The starting design was an 86-residue helical minibinder set against a HepT-like ribonuclease domain-containing protein from Klebsiella, possibly a single domain of it.

Target: NADKNRDLIYGTFMNSFRMLERKLGMLYSSIYNNRVVNKLANEQQINSKKIKVHVPISRMLRDLVSSGIIDPYFGEEISSIIRYRNALVHTTETDPSQKMVDRISIVIEKINGIFREQFPDFINK

Starting design: MSEVFEALSEEVNSARMKAVAVGVNDEAIFDLFERLAEVLEEEAGDGDIAEMKEIVRRILEKAESQGINPGLIEAVRSLLRRLESL

Here is the predicted structure of the unmutated complex.
Amino acid sequence: NADKNRDLIYGTFMNSFRMLERKLGMLYSSIYNNRVVNKLANEQQINSKKIKVHVPISRMLRDLVSSGIIDPYFGEEISSIIRYRNALVHTTETDPSQKMVDRISIVIEKINGIFREQFPDFINK
Amino acid sequence: MSEVFEALSEEVNSARMKAVAVGVNDEAIFDLFERLAEVLEEEAGDGDIAEMKEIVRRILEKAESQGINPGLIEAVRSLLRRLESL
């Protein structure tokens, strides 16, 4: 049962992390994606609508913080979760933690809030 | 037909953004939105309207069963109505 509980916590965290990545990516692409895609299309002389650029989560976060969309204190909170996820995946010394599941859930809700601030028209439509 | 699909693509993106704004955290709903966007990108003049309708119906079913924001449900219903008019 300890092994089953550990697997459940691991799976829940990893699913939440995928949602965090998805929502950060949607926020990032809504603000920045056209600039990056257009630059690559111009350099390669191809249609920008056919370019799909995968930006690492750490780069997306850095850009969102530097632009002021994510404040530095919240940015550090997200960075801490990314480091925890990396430790979980790459080492045997980090155990899945319900505390981190709870933390990432709070972080996701804060991102939802930032999304509402940046795109208020979606709420009212 | 390209104008129609551009309008559909914009409506799909608007619904996806609304889903984030109202706090949807169900990966299945976002996976379905992503699949819908993929089908729209692959249309090349022959978009699979029947597949798009089915994806939208599945999004609607999941949103309704979870009691999700009425505004999102109406946005998804509007998308379905537009697809049904094609």
């Amino acid at each position: 049962n300890a092994d089953k509980n550990r697997d459940l916590i691991y799976g829940t965290f990893m699913n939440s992390f995928r949602m965090l990545e998805r929502k950060l990516g949607m926020l990032y692409s809504s603000i920045y994606n056209n600039r990056v895609v257009n630059k690559l299309a111009n350099e390669q002389q191809i249609n920008s609508k056919k370019i799909k650029v995968h930006v690492p989560i750490s780069r997306m976060l850095r850009d969102l913080v530097s632009s002021g969309i994510i404040d530095p204190y919240f940015g550090e909170e997200i960075s801490s979760i990314i480091r925890y996820r990396n430790a979980l995946v790459h080492t045997t010394e980090t155990d899945p933690s319900q505390k981190m599941v709870d933390r990432i859930s709070i972080v996701i809700e804060k991102i939802n809030g930032i999304f509402r601030e940046q795109f208020p028209d979606f709420i009212n439509k | 037909m390209s104008e129609v699909f551009e309008a559909l693509s914009e409506e799909v993106n608007s619904a996806r953004m609304k889903a984030v704004a109202v706090g949807v955290n169900d990966e299945a709903i976002f996976d379905l939105f992503e699949r819908l966007a993929e089908v729209l990108e692959e249309e090349a003049g022959d978009g699979d309207i029947a597949e798009m309708k089915e994806i939208v119906r599945r999004i609607l079913e999941k949103a309704e069963s979870q009691g999700i924001n009425p505004g999102l449900i109406e946005a998804v219903r509007s998308l379905l109505r537009r697809l049904e008019s094609l």

The binder's first helix laid M17, V20 and A21 against a largely hydrophobic target patch that included M26, F115, F119, F122 and I123. In the following loop, V24 and N25 hydrogen-bonded to target K23. The second helix packed F30 against target M19, R22, K23 and M26, and presented acidic residues to target R18, R22 and K52.

All structures and binding effects described here were computed, and however plausible, none was measured. Each candidate was compared with the parent sequence, the best design up to that point. Substitutions always refer to the binder.

## Candidate 1

K18->M and N25->F replaced two hydrogen-bonding residues. K18 had packed on target F122 and bonded to the backbone of F122 and K125, while N25 had bonded to target K23 and E109. Predicted affinity fell sharply, and no reliable bound arrangement emerged. Neither new side chain could supply those bonds, a plausible cost, though their shares could not be separated.

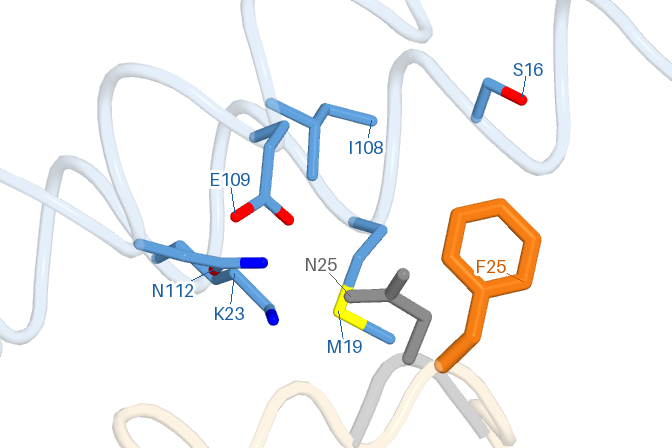
N25->F near target K23, E109 and N112, with the old side chain gray, the new one orange and target residues blue. These views use one predicted model apiece and draw its polar contacts as dashes; a bond that most other predictions lack is treated as absent in the text.

## Candidate 2

E34->W and E41->D altered the second helix, where E34 had formed a salt bridge with target R22, and E41 with target K52. The pair was predicted to be strongly deleterious, leaving the binder's placement uncertain. Tryptophan traded charge for bulk, and aspartate kept the charge with less reach. Either might have weakened the pairing with this basic surface.

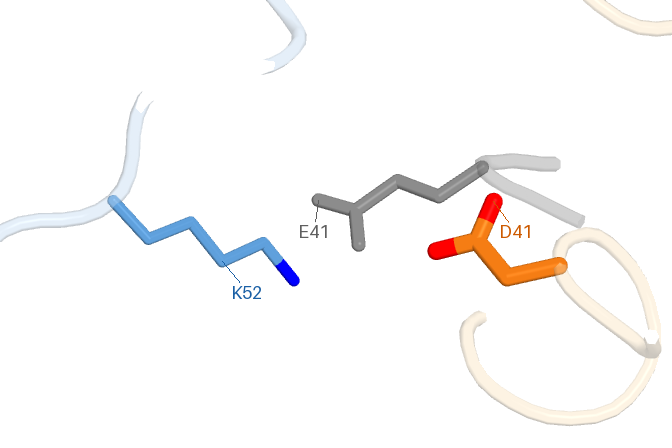
E41->D beside target K52.

## Candidate 3

E6->F changed a residue that only grazed target K49, and D31->E lengthened one that had salt-bridged target R18 and R22. The modelled interface deteriorated severely, with no dependable docking. Preserving charge need not preserve geometry, so glutamate may have fitted the arginines poorly, but the added phenylalanine could also have been responsible.

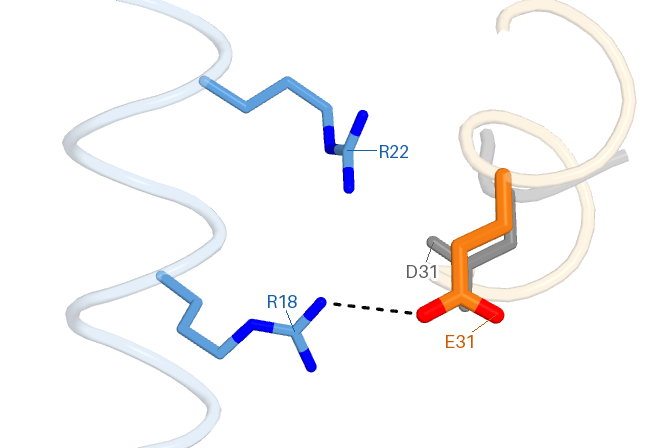
D31->E with target R18 and R22.

## Candidate 4

M17->I and V20->S both lay on the first helix. M17 had packed against target S30, F115, F119 and F122, and V20 against target K23, M26 and F115. Predicted affinity rose substantially, and this candidate became the parent sequence.

I17 retained target F119 and F122, while S20 retained F115. Nearby, binder A21 gained packing on target F115 and R116, and binder N25 gained a hydrogen bond to target N112. The more compact side chains may have let the helix settle closer, although this candidate could not show which mattered more.

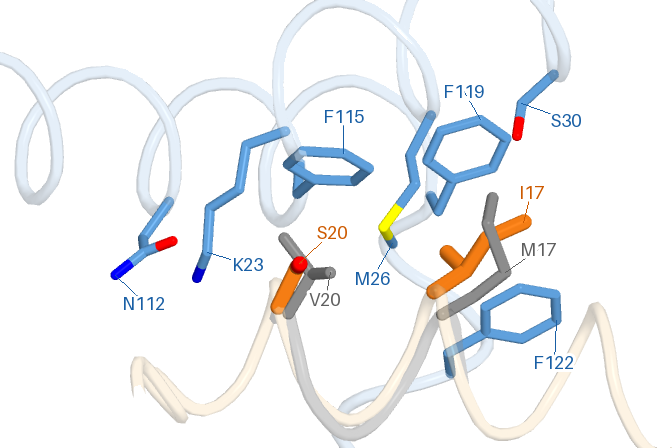
M17->I and V20->S among target K23, M26, F115, F119 and F122.

## Candidate 5

A21->L was combined with E27->K. A21 had nestled against target F115, R116 and I123, with a backbone hydrogen bond to R116, and E27 had packed on target M19. The combination was predicted to be highly deleterious, and the complex could not be modelled with confidence. Leucine may have overfilled a tight space, while lysine brought positive charge toward target R18 and R22.

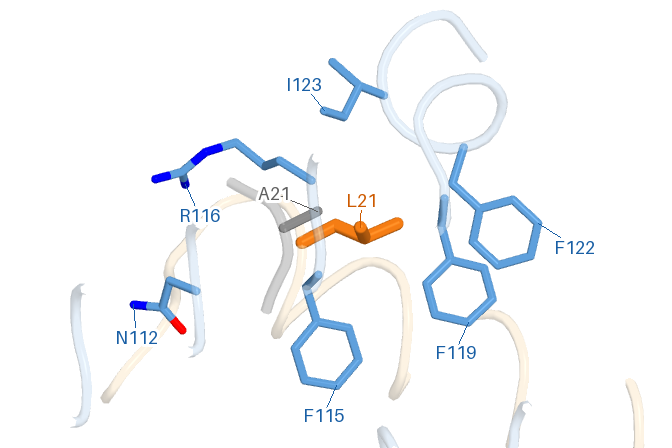
A21->L near target F115, R116 and I123.

## Candidate 6

E27->N replaced the glutamate resting on target M19, and I55->L changed a third-helix residue with no persistent target contact. The modelled interface improved, and both substitutions were carried into the parent sequence.

N27 hydrogen-bonded to target N15, including its backbone, and to R22, while packing on R18 and M19. An amide can both donate and accept hydrogen bonds, which probably suited this polar spot. L55 stayed off the interface, making N27 the likelier contributor, though it was not tested alone.

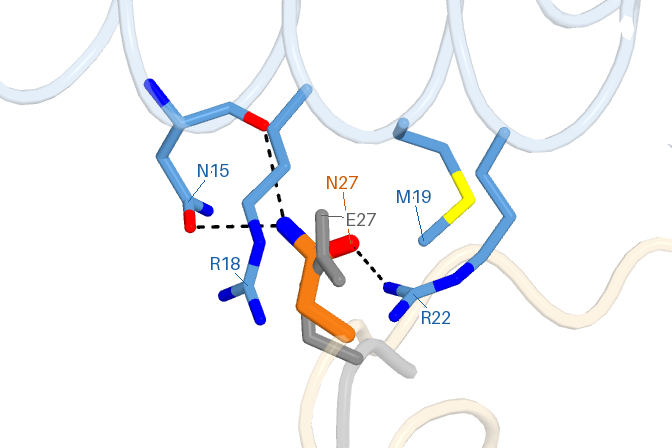
E27->N with target N15, R18, M19 and R22.

## Candidate 7

A15->V enlarged a residue with no lasting target contact, and A21->G removed the methyl group lying against target F115, R116 and I123. Predicted affinity fell steeply.

G21 kept only the backbone bond to target R116, and V15 remained out of contact. Binder K18 gained a bond to the target's I123 backbone, but the binder-to-target contacts N25–N112, F30–K23 and E41–K52 disappeared. Lost packing or a helix disturbed by valine could have shifted the binder.

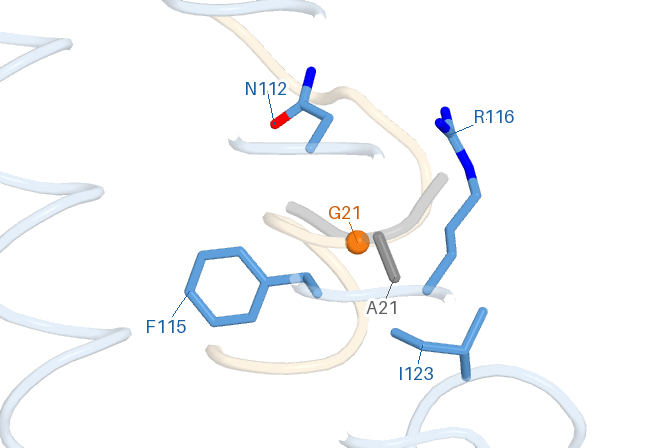
A21->G beside target F115, R116 and I123.

## Candidate 8

S14->N, at a residue that brushed target F122, accompanied A21->G, again removing the packing on target F115, R116 and I123. The pair was predicted to be neutral, so the parent sequence stayed.

N14 packed on target F122, G21 held its backbone bond, and binder E41 lost its bridge to target K52. Glycine was therefore tolerable here, suggesting that valine contributed to the previous result, unless N14 was compensating.

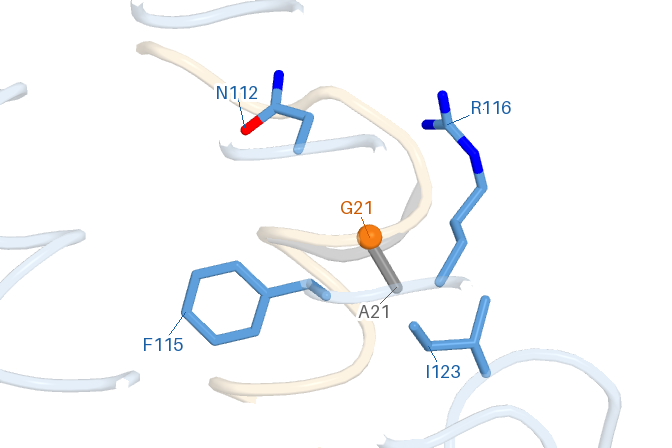
A21->G with target N112, F115, R116 and I123.

## Candidate 9

K18->L removed the lysine bonded to the target's K125 backbone, while A21->G again trimmed the alanine facing target F115, R116 and I123. Predicted affinity was essentially unchanged.

L18 packed on target I123, perhaps replacing some of the alanine's contribution, and G21 still bonded to target R116. The bridge from binder E41 to target K52 vanished again, which suggested that it was dispensable.

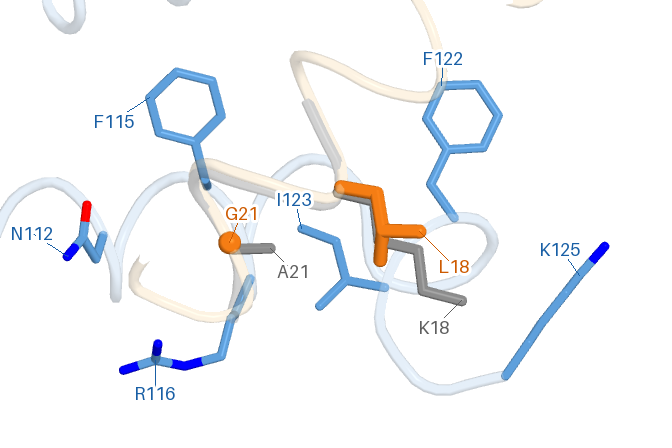
A21->G and K18->L near target R116, F122, I123 and K125.

## Candidate 10

K18->L came with S20->V, restoring the original valine. K18 had bonded to the target's K125 backbone, and S20 had packed on target F115. The modelled interface neither improved nor deteriorated appreciably.

L18 only skimmed target F122 and I123. V20 regained target K23 and M26, while binder A21 lost its packing on F115 and R116, apparently an even exchange. Binder N27 added a backbone bond to target R22. Valine's harmless return hinted that I17 accounted for more of candidate 4's gain.

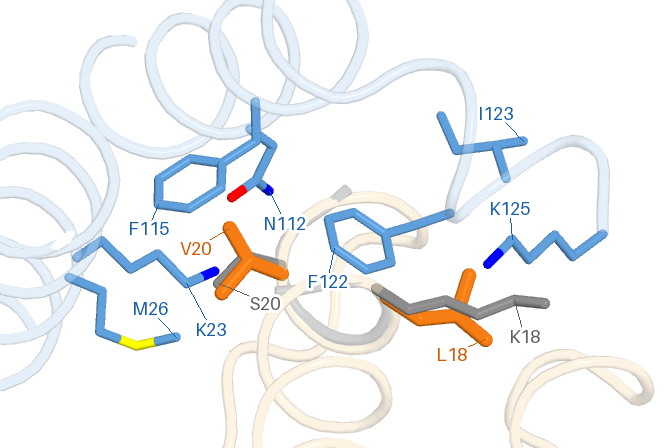
S20->V and K18->L with target K23, M26, F115, F122 and K125.

## Candidate 11

I17->V shortened the side chain resting on target F119 and F122, and G23->V filled out a loop glycine in marginal contact with target N112. Together they were predicted to be strongly deleterious.

V17 kept both aromatic partners. The backbones of binder V23 and S20 now bonded to target K23, while binder V24 lost that bond and A21 lost its packing on target F115 and R116. Glycine permits backbone angles that valine disfavors, so a distorted loop was plausible, as was looser packing at position 17.

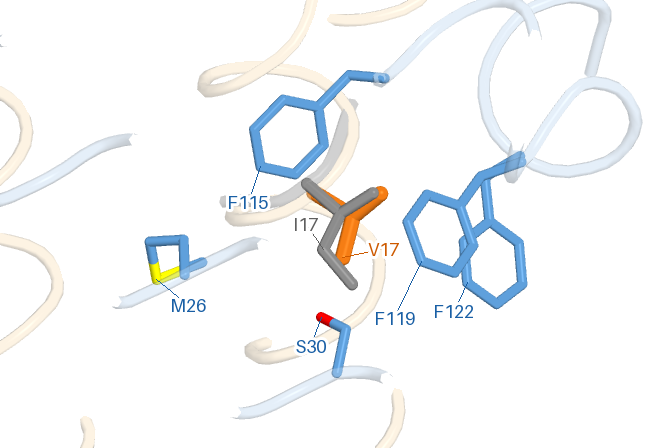
I17->V against target F115, F119 and F122.

## Candidate 12

R16->I changed a residue at the fringe of target M26, and N25->Y replaced the asparagine bonded to target K23, E109 and N112. A large fall in predicted affinity followed.

I16 packed on target M26 and Y25 on target I108, but the asparagine's hydrogen bonds were gone. Binder V24 ceded its bond with target K23 to S20, and A21 no longer packed on target F115 and R116. Taken with candidate 1, this suggested that an aromatic ring suited position 25 poorly, though neither candidate isolated it.

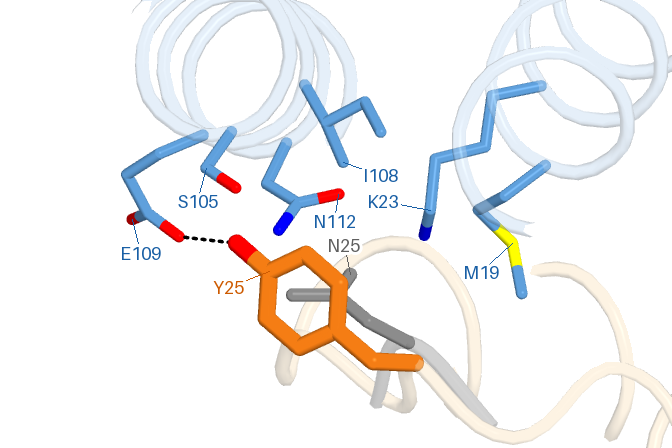
N25->Y near target K23, I108, E109 and N112.

## Candidate 13

K18->S and D31->S shortened two charged residues. K18 had reached the target's K125 backbone, and D31 had paired with target R18 and R22. The modelled interface deteriorated drastically, and no trustworthy binding position was found. Because the lysine had proved replaceable in candidates 9 and 10, losing the aspartate's salt bridges was the likelier cause.

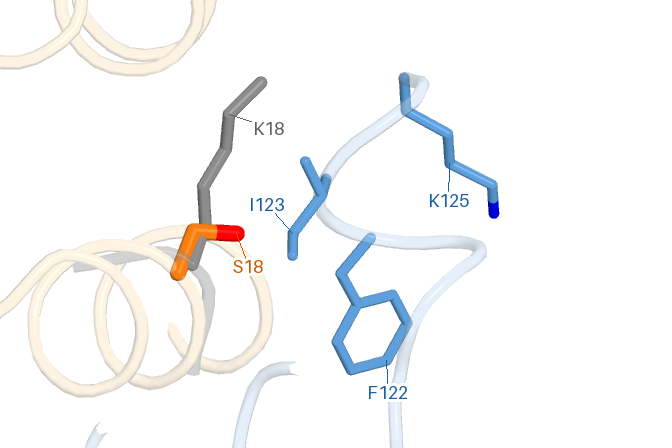
K18->S laid onto the parent's pose, with target F122, I123 and K125.

## Candidate 14

K18->T removed the bond to the target's K125 backbone, and F30->E replaced the ring lying across target M19, R22, K23 and M26. The combination was predicted to be roughly neutral and was not kept.

T18 made only glancing contact with target F122, while E30 still packed on R22 and M26. Binder R16 gained packing on target M26, and N27 a backbone bond to target R22. An acid near these basic target residues may have offset the lost ring, although no new salt bridge appeared.

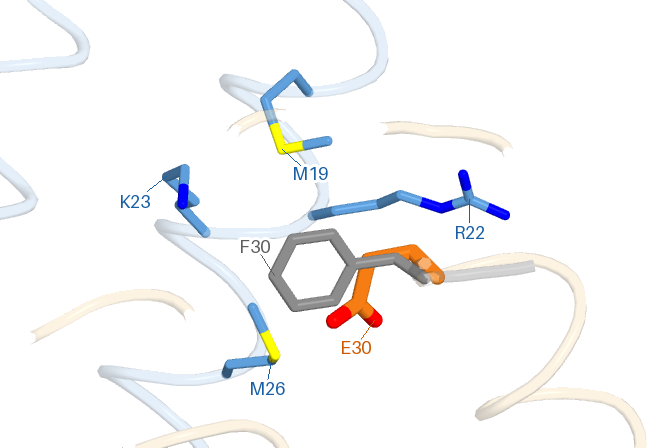
F30->E with target M19, R22, K23 and M26.

## Candidate 15

S14->A altered a residue in light contact with target F122, and V24->D changed the loop residue whose backbone bonded to target K23. Predicted affinity fell heavily.

A14 packed on target F122, but D24 lost the backbone bond and scarcely met K23, despite their opposite charges. The valine may have helped hold the loop in shape, although an effect of the alanine could not be excluded.

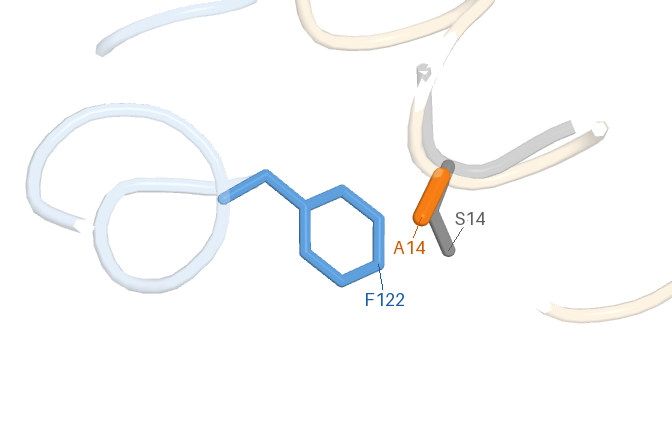
S14->A beside target F122.

## Candidate 16

N27->D was paired with E41->I. N27 had hydrogen-bonded to target N15 and R22 and packed on R18 and M19, while E41 had bridged to target K52. The modelled interface deteriorated greatly, leaving no convincing pose. Aspartate resembles asparagine in shape but cannot donate a side-chain hydrogen bond, which may have mattered beside the target's N15 backbone. The K52 bridge had seemed expendable, though isoleucine might have carried its own cost.

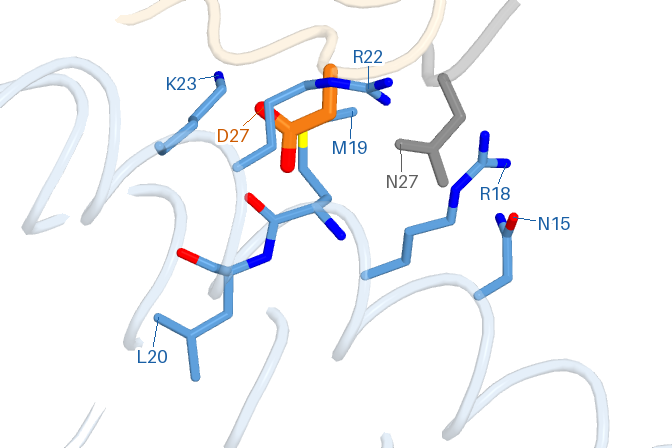
N27->D laid onto the parent's pose, with target N15, R18, M19 and R22.

## Candidate 17

I17->T placed a hydroxyl in the side chain packed on target F119 and F122, and L55->I reverted a residue away from the target. The pair was predicted to be deleterious, though less severely than the earlier losses.

T17 touched target F115, F119 and F122, and binder R16 packed on target M26. However, binder A21 lost both its bond and its packing with target R116, and binder F30 left target K23. A polar group probably suited the aromatic patch less well, although I55, still out of contact, could have acted indirectly.

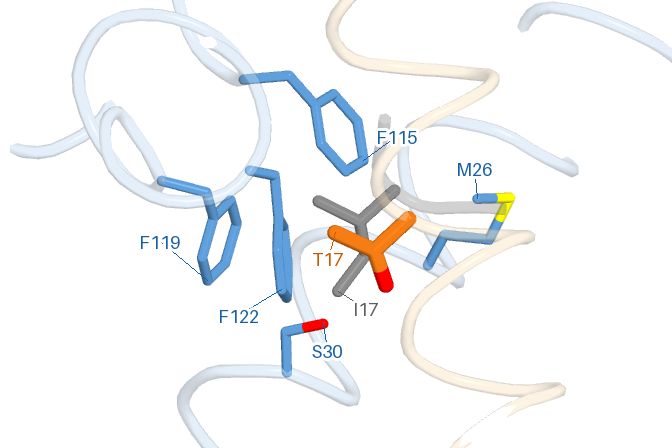
I17->T among target F115, F119 and F122.

## Candidate 18

N13->F enlarged a residue that just reached target S30, and E34->R reversed the charge paired with target R22. Predicted affinity fell dramatically, and the binder's location became uncertain. Repulsion between arginines was a natural explanation, consistent with candidate 2 also removing this acid, but crowding by the phenylalanine remained possible.

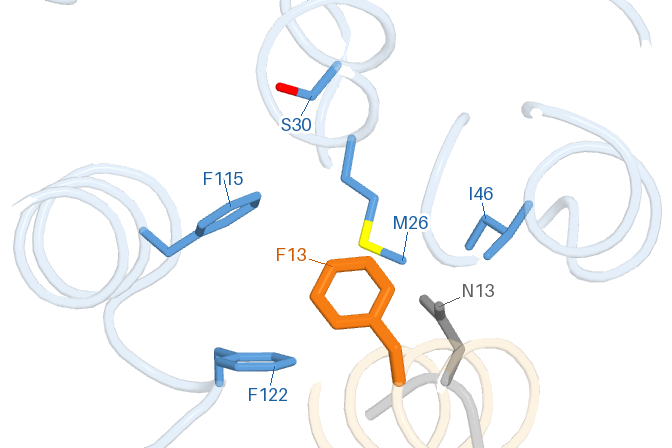
N13->F near target M26, S30, F115 and F122.

## Candidate 19

R16->F and I17->Y introduced neighboring rings. R16 had lain at the edge of target M26, and I17 had packed on target F119 and F122. The substitutions were predicted to be very deleterious.

F16 packed on target M26 and I51. Y17 bonded to the target's M26 backbone and packed on M26, F115 and F119, but left F122. Binder F30 lost target K23, and E41 exchanged its bridge to target K52 for packing on K49. The added bulk may have displaced the binder despite making new contacts.

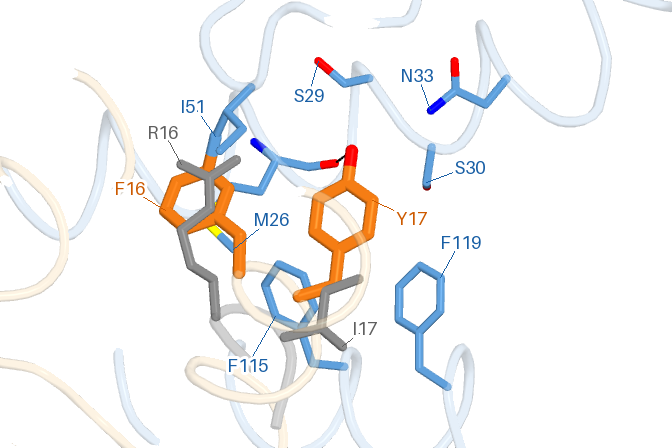
I17->Y and R16->F with target M26, I51, F115 and F119.

## What the predictions favor

The best design was candidate 6, carrying M17->I, V20->S, E27->N and I55->L. Its interface was modelled with confidence, and its predicted affinity was far above that of the start.

Final design: MSEVFEALSEEVNSARIKASAVGVNDNAIFDLFERLAEVLEEEAGDGDIAEMKELVRRILEKAESQGINPGLIEAVRSLLRRLESL

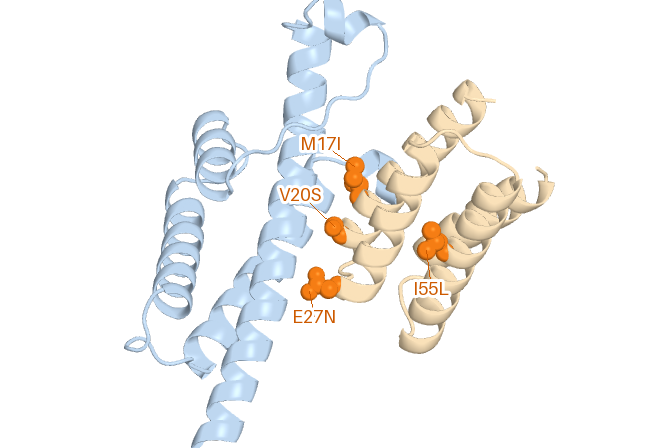
The whole final complex, with the target pale blue, the binder pale orange and side chains differing from the start as orange spheres.

Since substitutions came in pairs, these preferences are inferences. Against target F115, F119 and F122, the predictions favor a compact hydrophobic isoleucine at binder position 17, with serine or valine at 20 and alanine or glycine at 21. In the loop, they favor keeping G23, V24 and N25, with the asparagine bonding to target K23, E109 and N112. On the second helix, they favor an amide at 27 for target N15 and R22, and the acids D31 and E34 facing the target's arginines.

Binder positions 18 and 30 and the bridge to target K52 appeared more forgiving. The predictions argue against bulky side chains at binder positions 17, 21 and 25, positive charge facing target R18 and R22, and trading well-placed hydrogen bonds for extra hydrophobic contact.